# Mutating a minibinder against a putative quinol monooxygenase

The starting design is an 82-residue minibinder that rests its first and third helices against a putative quinol monooxygenase from Pseudomonas. All structures and outcomes here are computed, and none is measured.

Target: MAIECVNTIEIQLPACRSDVFAEYAQAHVLRLQRSPGCLDYVLARSSQVEHRWWLNGYWQSKALMESSFDGEAMAELLDDLIQNGATLSFGSFAPMAKAHGR

Starting binder: SPDEIFKFLRKKIFNNEITFNTIEELEEMIDNLSPPELTEEFLNRLIGYLEQFQKMVGDKNPELREEIQELIEYAEEILEEL

Structure prediction before any mutation:
Amino acid sequence: MAIECVNTIEIQLPACRSDVFAEYAQAHVLRLQRSPGCLDYVLARSSQVEHRWWLNGYWQSKALMESSFDGEAMAELLDDLIQNGATLSFGSFAPMAKAHGR
Amino acid sequence: SPDEIFKFLRKKIFNNEITFNTIEELEEMIDNLSPPELTEEFLNRLIGYLEQFQKMVGDKNPELREEIQELIEYAEEILEEL
């Protein structure tokens, strides 16, 4: 169960939408977590920038991560975020070799 | 189909591949829709995605930003006729 790939979604929301986001975002996170190959999906609020959130997926393979981008769970999330005026930024990463987490 | 258009738009957002060719391909996909597919729901969703495109382009390519704006205004004109 090694993490082969990580994707990130940086979410900047208007102030009026940010507090409500945490409540409805949890349903999206649960649906994303059920995606084939998903080891975990984590929502985090920035402690440094107001109204900024990070959504991070951890995947068994790059292929399964990329398949999720075509899935209904991701489509529903993006539609909701765009409707709420979010500014989005996307990244994907491969983890470095583990040195200390054995 | 409208679903195909939104899948295309999401992939361009994921890959940060918003170029003049992206807009050209989008316009062709829209031209291939039948009139019943040009619903108020479709147009409002399209405008939302185009506004996200503008945010991602920012000030880096003013000509592309303006082309996206023209497409938004075109969609808004269709909405007013519905």

From helix 1, binder residues R10, I13 and F14 cover a largely nonpolar target patch: F69, M74, A75, L78 and F90. From helix 3, R45 and Y49 engage the target's D79, while Q52 and K55 hydrogen-bond to its backbone between G85 and L88. Each round mutates the incumbent, the best binder so far.

## Round 1: F14M

Binder F14 packs against the target's F69, M74, L78 and F90. The F14M variant is predicted to bind better and becomes the incumbent. Methionine keeps these partners except M74, and binder R10 gains a salt bridge to the target's D79. A flexible chain may fit this patch more easily than a rigid ring.

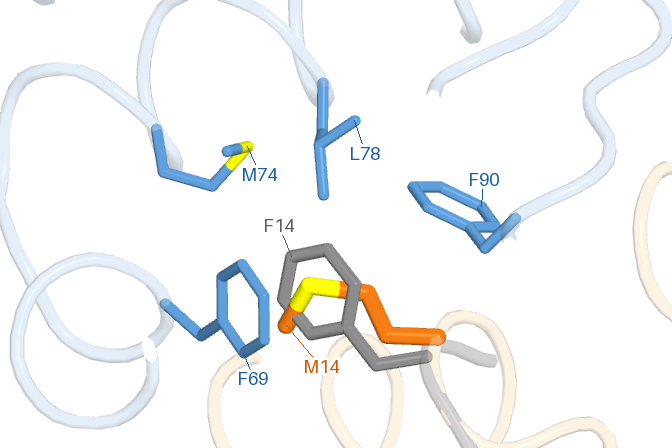
F14M beside target F69, M74, L78 and F90, with the old side chain gray, the new one orange and target residues blue. Dashes in these pictures mark polar contacts in a single prediction; the discussion ignores those that don't recur across predictions.

## Round 2: Q52H

Binder Q52 rests on target L88 and hydrogen-bonds to its backbone. Q52H keeps predicted affinity near baseline and is not retained. Histidine preserves those interactions and reaches target I82, but binder K55 loses hold of target A86 and T87. Gain and loss may cancel.

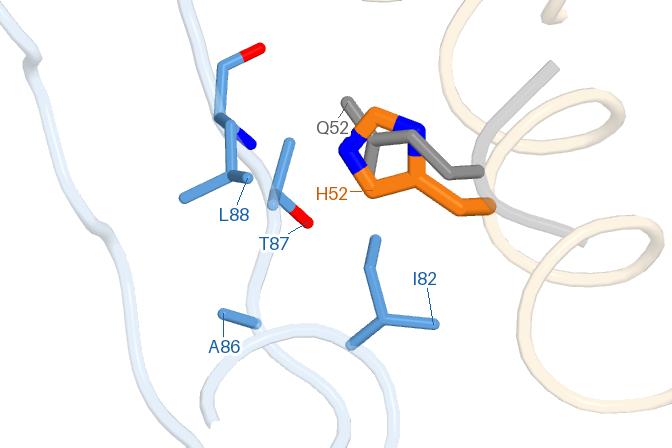
Q52H beside target I82, A86, T87 and L88.

## Round 3: R45M and G48A

Binder R45 forms a salt bridge with target D79, and G48 only grazes I82. The pair is beneficial for predicted binding and is carried forward. M45 lies against target D79 and Q83, while A48 and Q52 now meet I82. Better burial of I82 may help, as may alanine's preference for helices, but neither mutation is isolated.

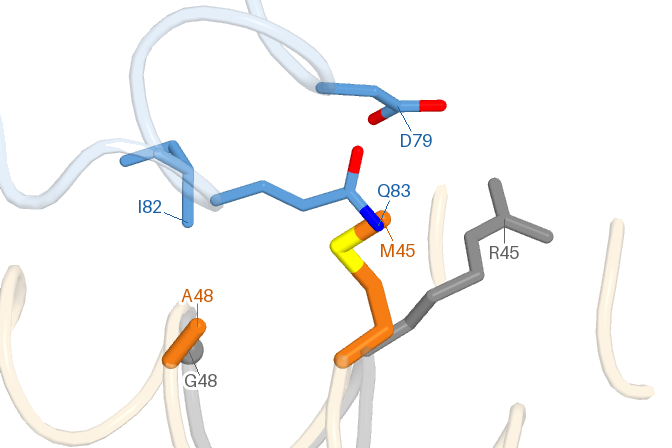
R45M and G48A beside target D79, I82 and Q83.

## Round 4: R10Q and K11R

Binder R10 covers target A75 and L78 and pairs with D79, while K11 hardly reaches D70. The variant is predicted to bind far worse, so the incumbent stands. Q10 keeps the packing but offers D79 only a hydrogen bond. R11 forms a salt bridge to D70, and binder K55 releases target G85. Charge pairing at D70 may be a poor substitute for pairing at D79.

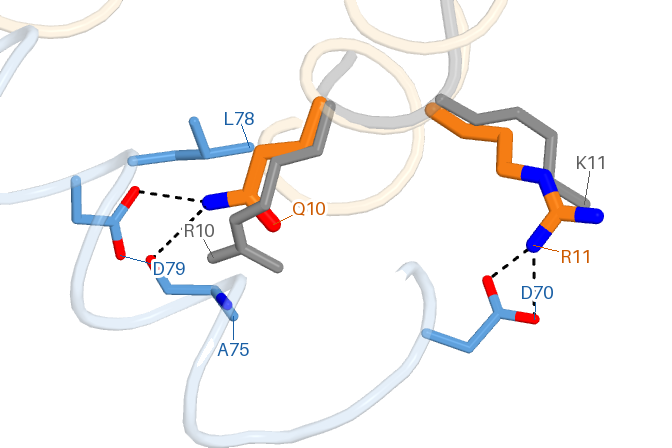
R10Q and K11R beside target D70, A75, L78 and D79.

## Round 5: M45H and Y49L

Binder M45 contacts target D79 and Q83, and Y49 hydrogen-bonds to D79 while resting on I82. Together the mutations sharply lower predicted affinity and are discarded. H45 hydrogen-bonds to D79 but leaves Q83. L49 still touches I82 but has no hydroxyl for D79, and binder A48 slips off I82. The fit around this target helix probably loosens.

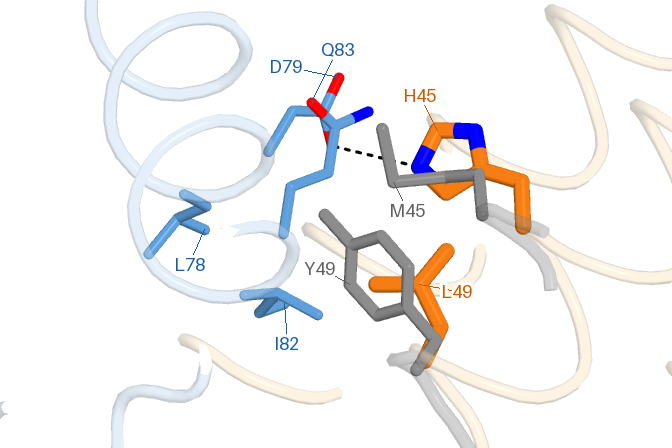
M45H and Y49L beside target L78, D79, I82 and Q83.

## Round 6: M45L, A48V and Q52L

Binder M45 lies on target D79 and Q83, A48 and Q52 touch I82, and Q52 bonds to the L88 backbone. The combination is very harmful to predicted binding and is dropped. L45 keeps only Q83, V48 touches I82 and Q83, and L52 retains I82 without the hydrogen bond. Binder K55 also loses target A86. Nonpolar bulk seems unable to replace backbone bonding.

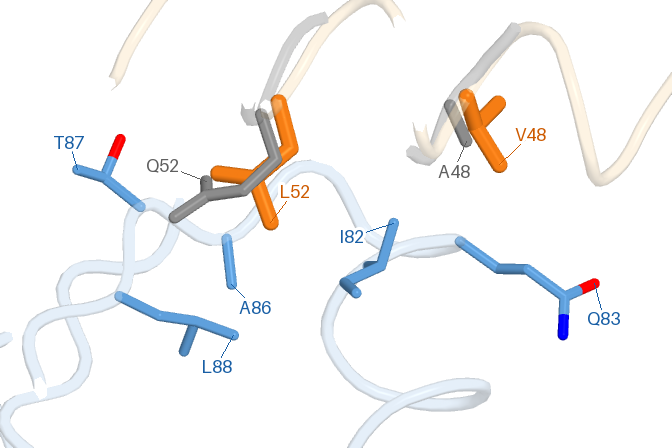
Q52L and A48V beside target I82, Q83, A86, T87 and L88.

## Round 7: K7Y and R10F

Binder K7 has no lasting target contact, whereas R10 engages A75, L78 and D79. The variant is expected to bind far worse and is set aside. It cannot be placed reliably on the target, so its contacts are unknown. Losing the charge at position 10 is one plausible cause.

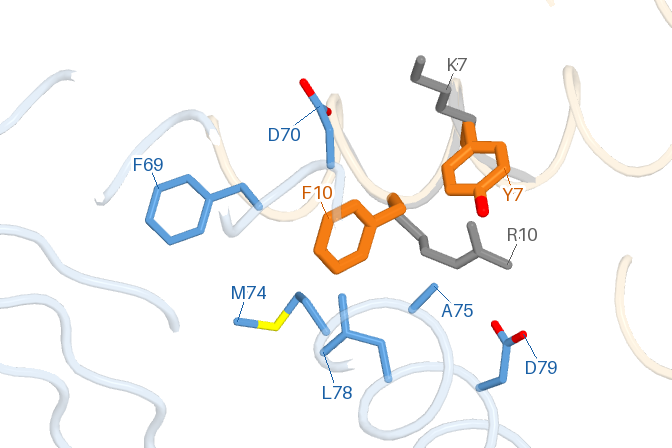
R10F and K7Y, laid onto the earlier design's pose, beside target F69, D70, M74, A75, L78 and D79.

## Round 8: M45H

Binder M45, which lies against target D79 and Q83, now changes alone. Predicted affinity falls, and methionine stays. Histidine keeps these partners and hydrogen-bonds to Q83, but binder A48 loses target I82, perhaps displaced by the ring. The loss is smaller than in round 5, suggesting that Y49L adds harm there.

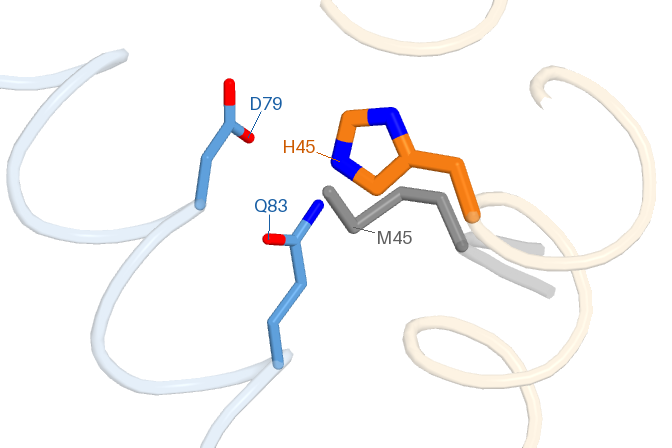
M45H beside target D79 and Q83.

## Round 9: R10V

Binder R10 spans target A75 and L78 and pairs with D79. R10V is very harmful to modelled binding and is rejected. Valine keeps the packing but not the salt bridge. Binder M14, Q52 and M56 pick up target I9, L88 and F90 respectively, while A48 loses I82 and K55 loses G85. Arginine's reach and charge probably anchor the whole arrangement.

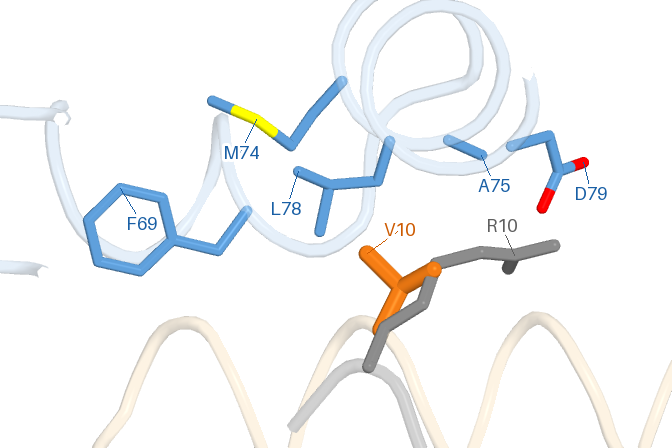
R10V beside target F69, M74, A75, L78 and D79.

## Round 10: I13V, A48I and Y49E

Binder I13 touches target F90, A48 and Y49 touch I82, and Y49 bonds to D79. The variant is predicted to bind far worse and goes no further. No dependable bound arrangement emerges. Glutamate could repel D79 and isoleucine could crowd I82, but the causes cannot be separated.

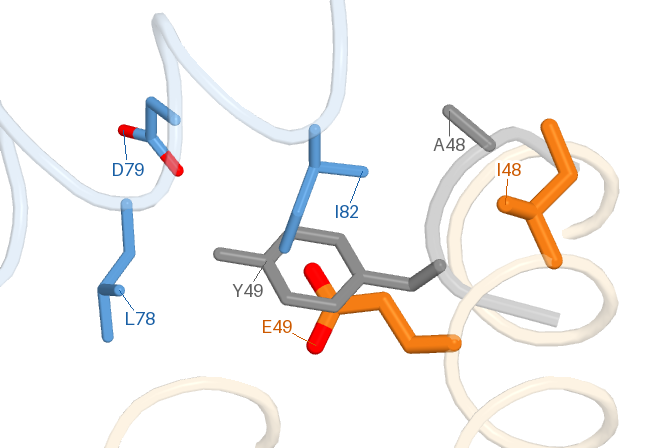
Y49E and A48I beside target L78, D79 and I82.

## Round 11: Y49L and K55I

Binder Y49 engages target D79 and I82, while K55 bonds to the G85 and A86 backbone and lies on T87. The pair greatly lowers predicted affinity and is not kept. L49 merely brushes I82, I55 merely brushes T87, and binder A48 and Q52 leave I82. Without these hydrogen-bond donors, helix 3 probably sits less closely.

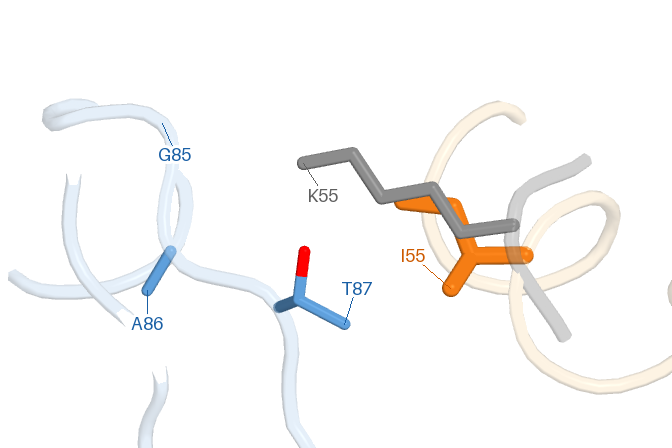
K55I beside target G85, A86 and T87.

## Round 12: E4A

Binder E4, in helix 1, makes no steady contact with the target. E4A is inconsequential for predicted binding, and the incumbent remains. Alanine makes no steady contact either, consistent with a position outside the interface.

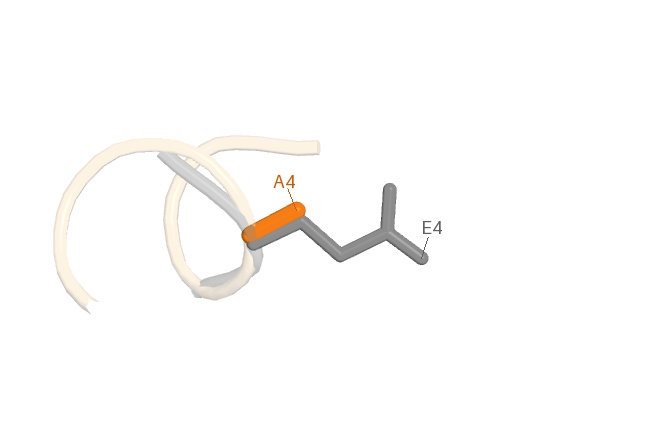
E4A, with no target residue close enough to draw.

## Round 13: F53M

Binder F53, in helix 3, has no persistent target partner. The F53M variant is predicted to bind about as well and is not adopted. Methionine also stays clear of the target. Neighboring Q52 gains packing on target L88, apparently too small a change to matter.

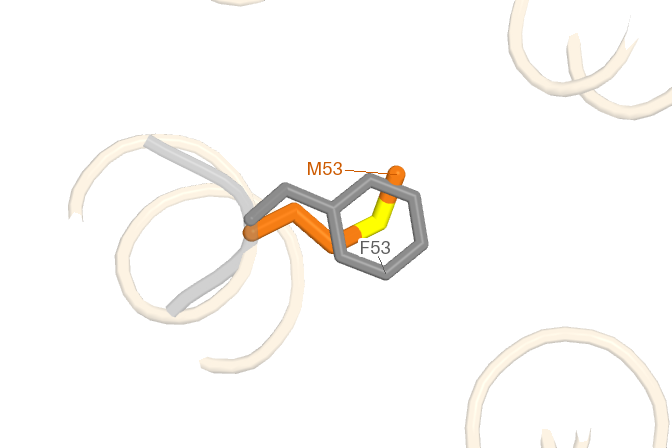
F53M, with no target residue near enough to show.

## Round 14: K11R and I13L

Binder K11 skims target D70, and I13 rests on F90. Predicted affinity stays near baseline, leaving the incumbent in place. R11 pairs with D70 and bonds to the target's E66 backbone, L13 keeps F90, and binder Q52 packs against target L88. The new polar contacts may barely repay the cost of shedding water. Arginine's tolerance here points to R10Q as the likelier problem in round 4.

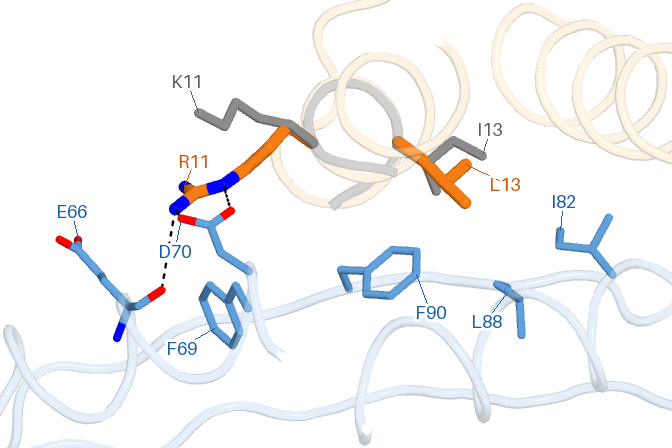
K11R and I13L beside target E66, F69, D70, I82, L88 and F90.

## Round 15: K11R, M45R and K55L

Binder K11 lies at the fringe of target D70, M45 contacts D79 and Q83, and K55 holds the stretch from G85 to T87. The set is very harmful to predicted binding and is discarded. R11 and R45 form salt bridges to D70 and D79, but L55 only grazes A86 and T87. Lost backbone bonds are a likely cause, though losing methionine may contribute.

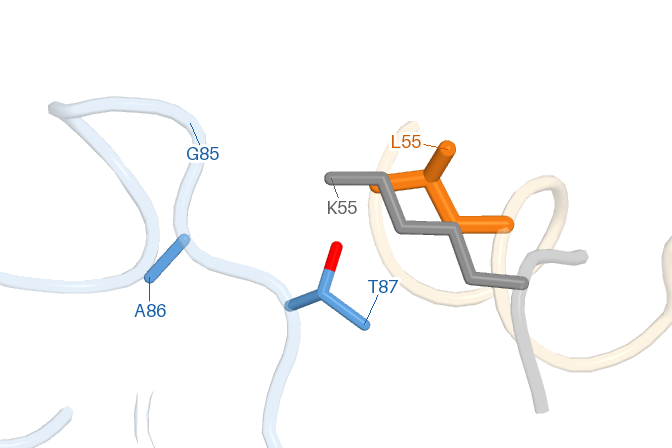
K55L beside target G85, A86 and T87.

## Round 16: I18T, Q52H and K55R

Binder I18, in a loop, has no steady target contact. Q52 engages target I82 and L88, and K55 engages G85, A86 and T87. The variant is predicted to bind better and becomes the incumbent.

T18 remains off the target. H52 packs against I82 and T87 and bonds to the A86 backbone, while R55 preserves the bonds to G85 and A86 and rests on G85. Binder I13 now reaches target I82 and L88, and N16 bonds to the F90 backbone. The binder may seat more snugly, but no single mutation can take the credit, and Q52H alone makes little difference in round 2.

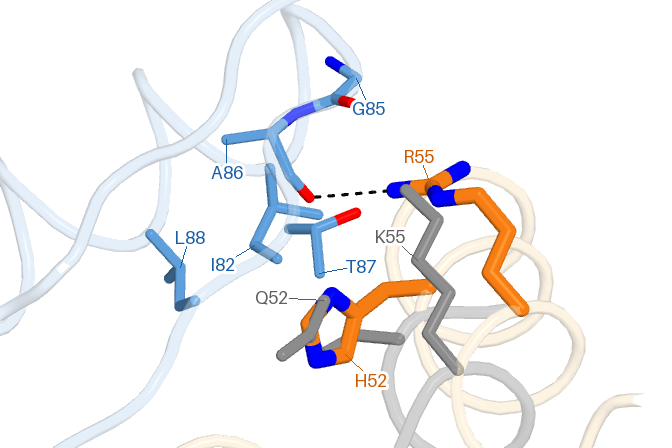
Q52H and K55R beside target I82, G85, A86, T87 and L88.

## The resulting design

The best design carries F14M, I18T, R45M, G48A, Q52H and K55R. Its interface is modelled with confidence, and it is predicted to bind far better than the start.

Final binder: SPDEIFKFLRKKIMNNETTFNTIEELEEMIDNLSPPELTEEFLNMLIAYLEHFQRMVGDKNPELREEIQELIEYAEEILEEL

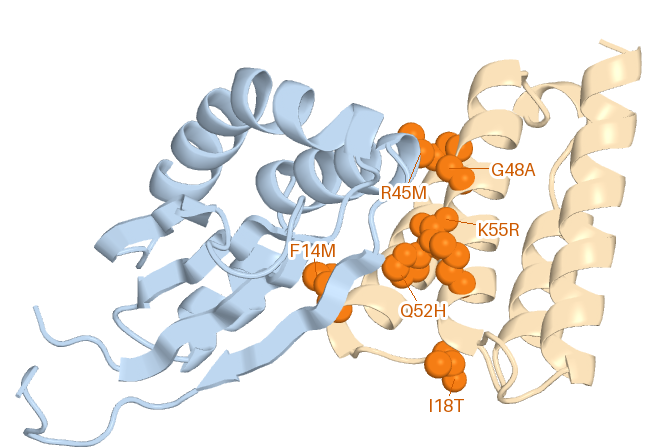
The final complex, with the target pale blue, the binder pale orange and side chains that differ from the start as orange spheres.

## What this target wants

On helix 1, the predictions favor arginine at binder position 10, long enough to cross target A75 and L78 and charged to meet D79. They favor aliphatic side chains at 13 and 14, with methionine at 14 against target F69, L78 and F90. In the adjoining loop, N16 offers a hydrogen bond to the F90 backbone.

On helix 3, they favor methionine at 45, a small alanine at 48 and tyrosine at 49, together covering target D79, I82 and Q83. Positions 52 and 55 appear to need hydrogen-bonding side chains, here histidine and arginine, for the backbone of the target's G85–A86 loop.

Every variant that removes R10 or Y49, enlarges A48, or puts an aliphatic residue at 52 or 55 fares far worse in the predictions, although most carry other mutations too. Such changes are best avoided, as is histidine at 45. Extra salt bridges, such as the one to target D70, bring no evident predicted gain.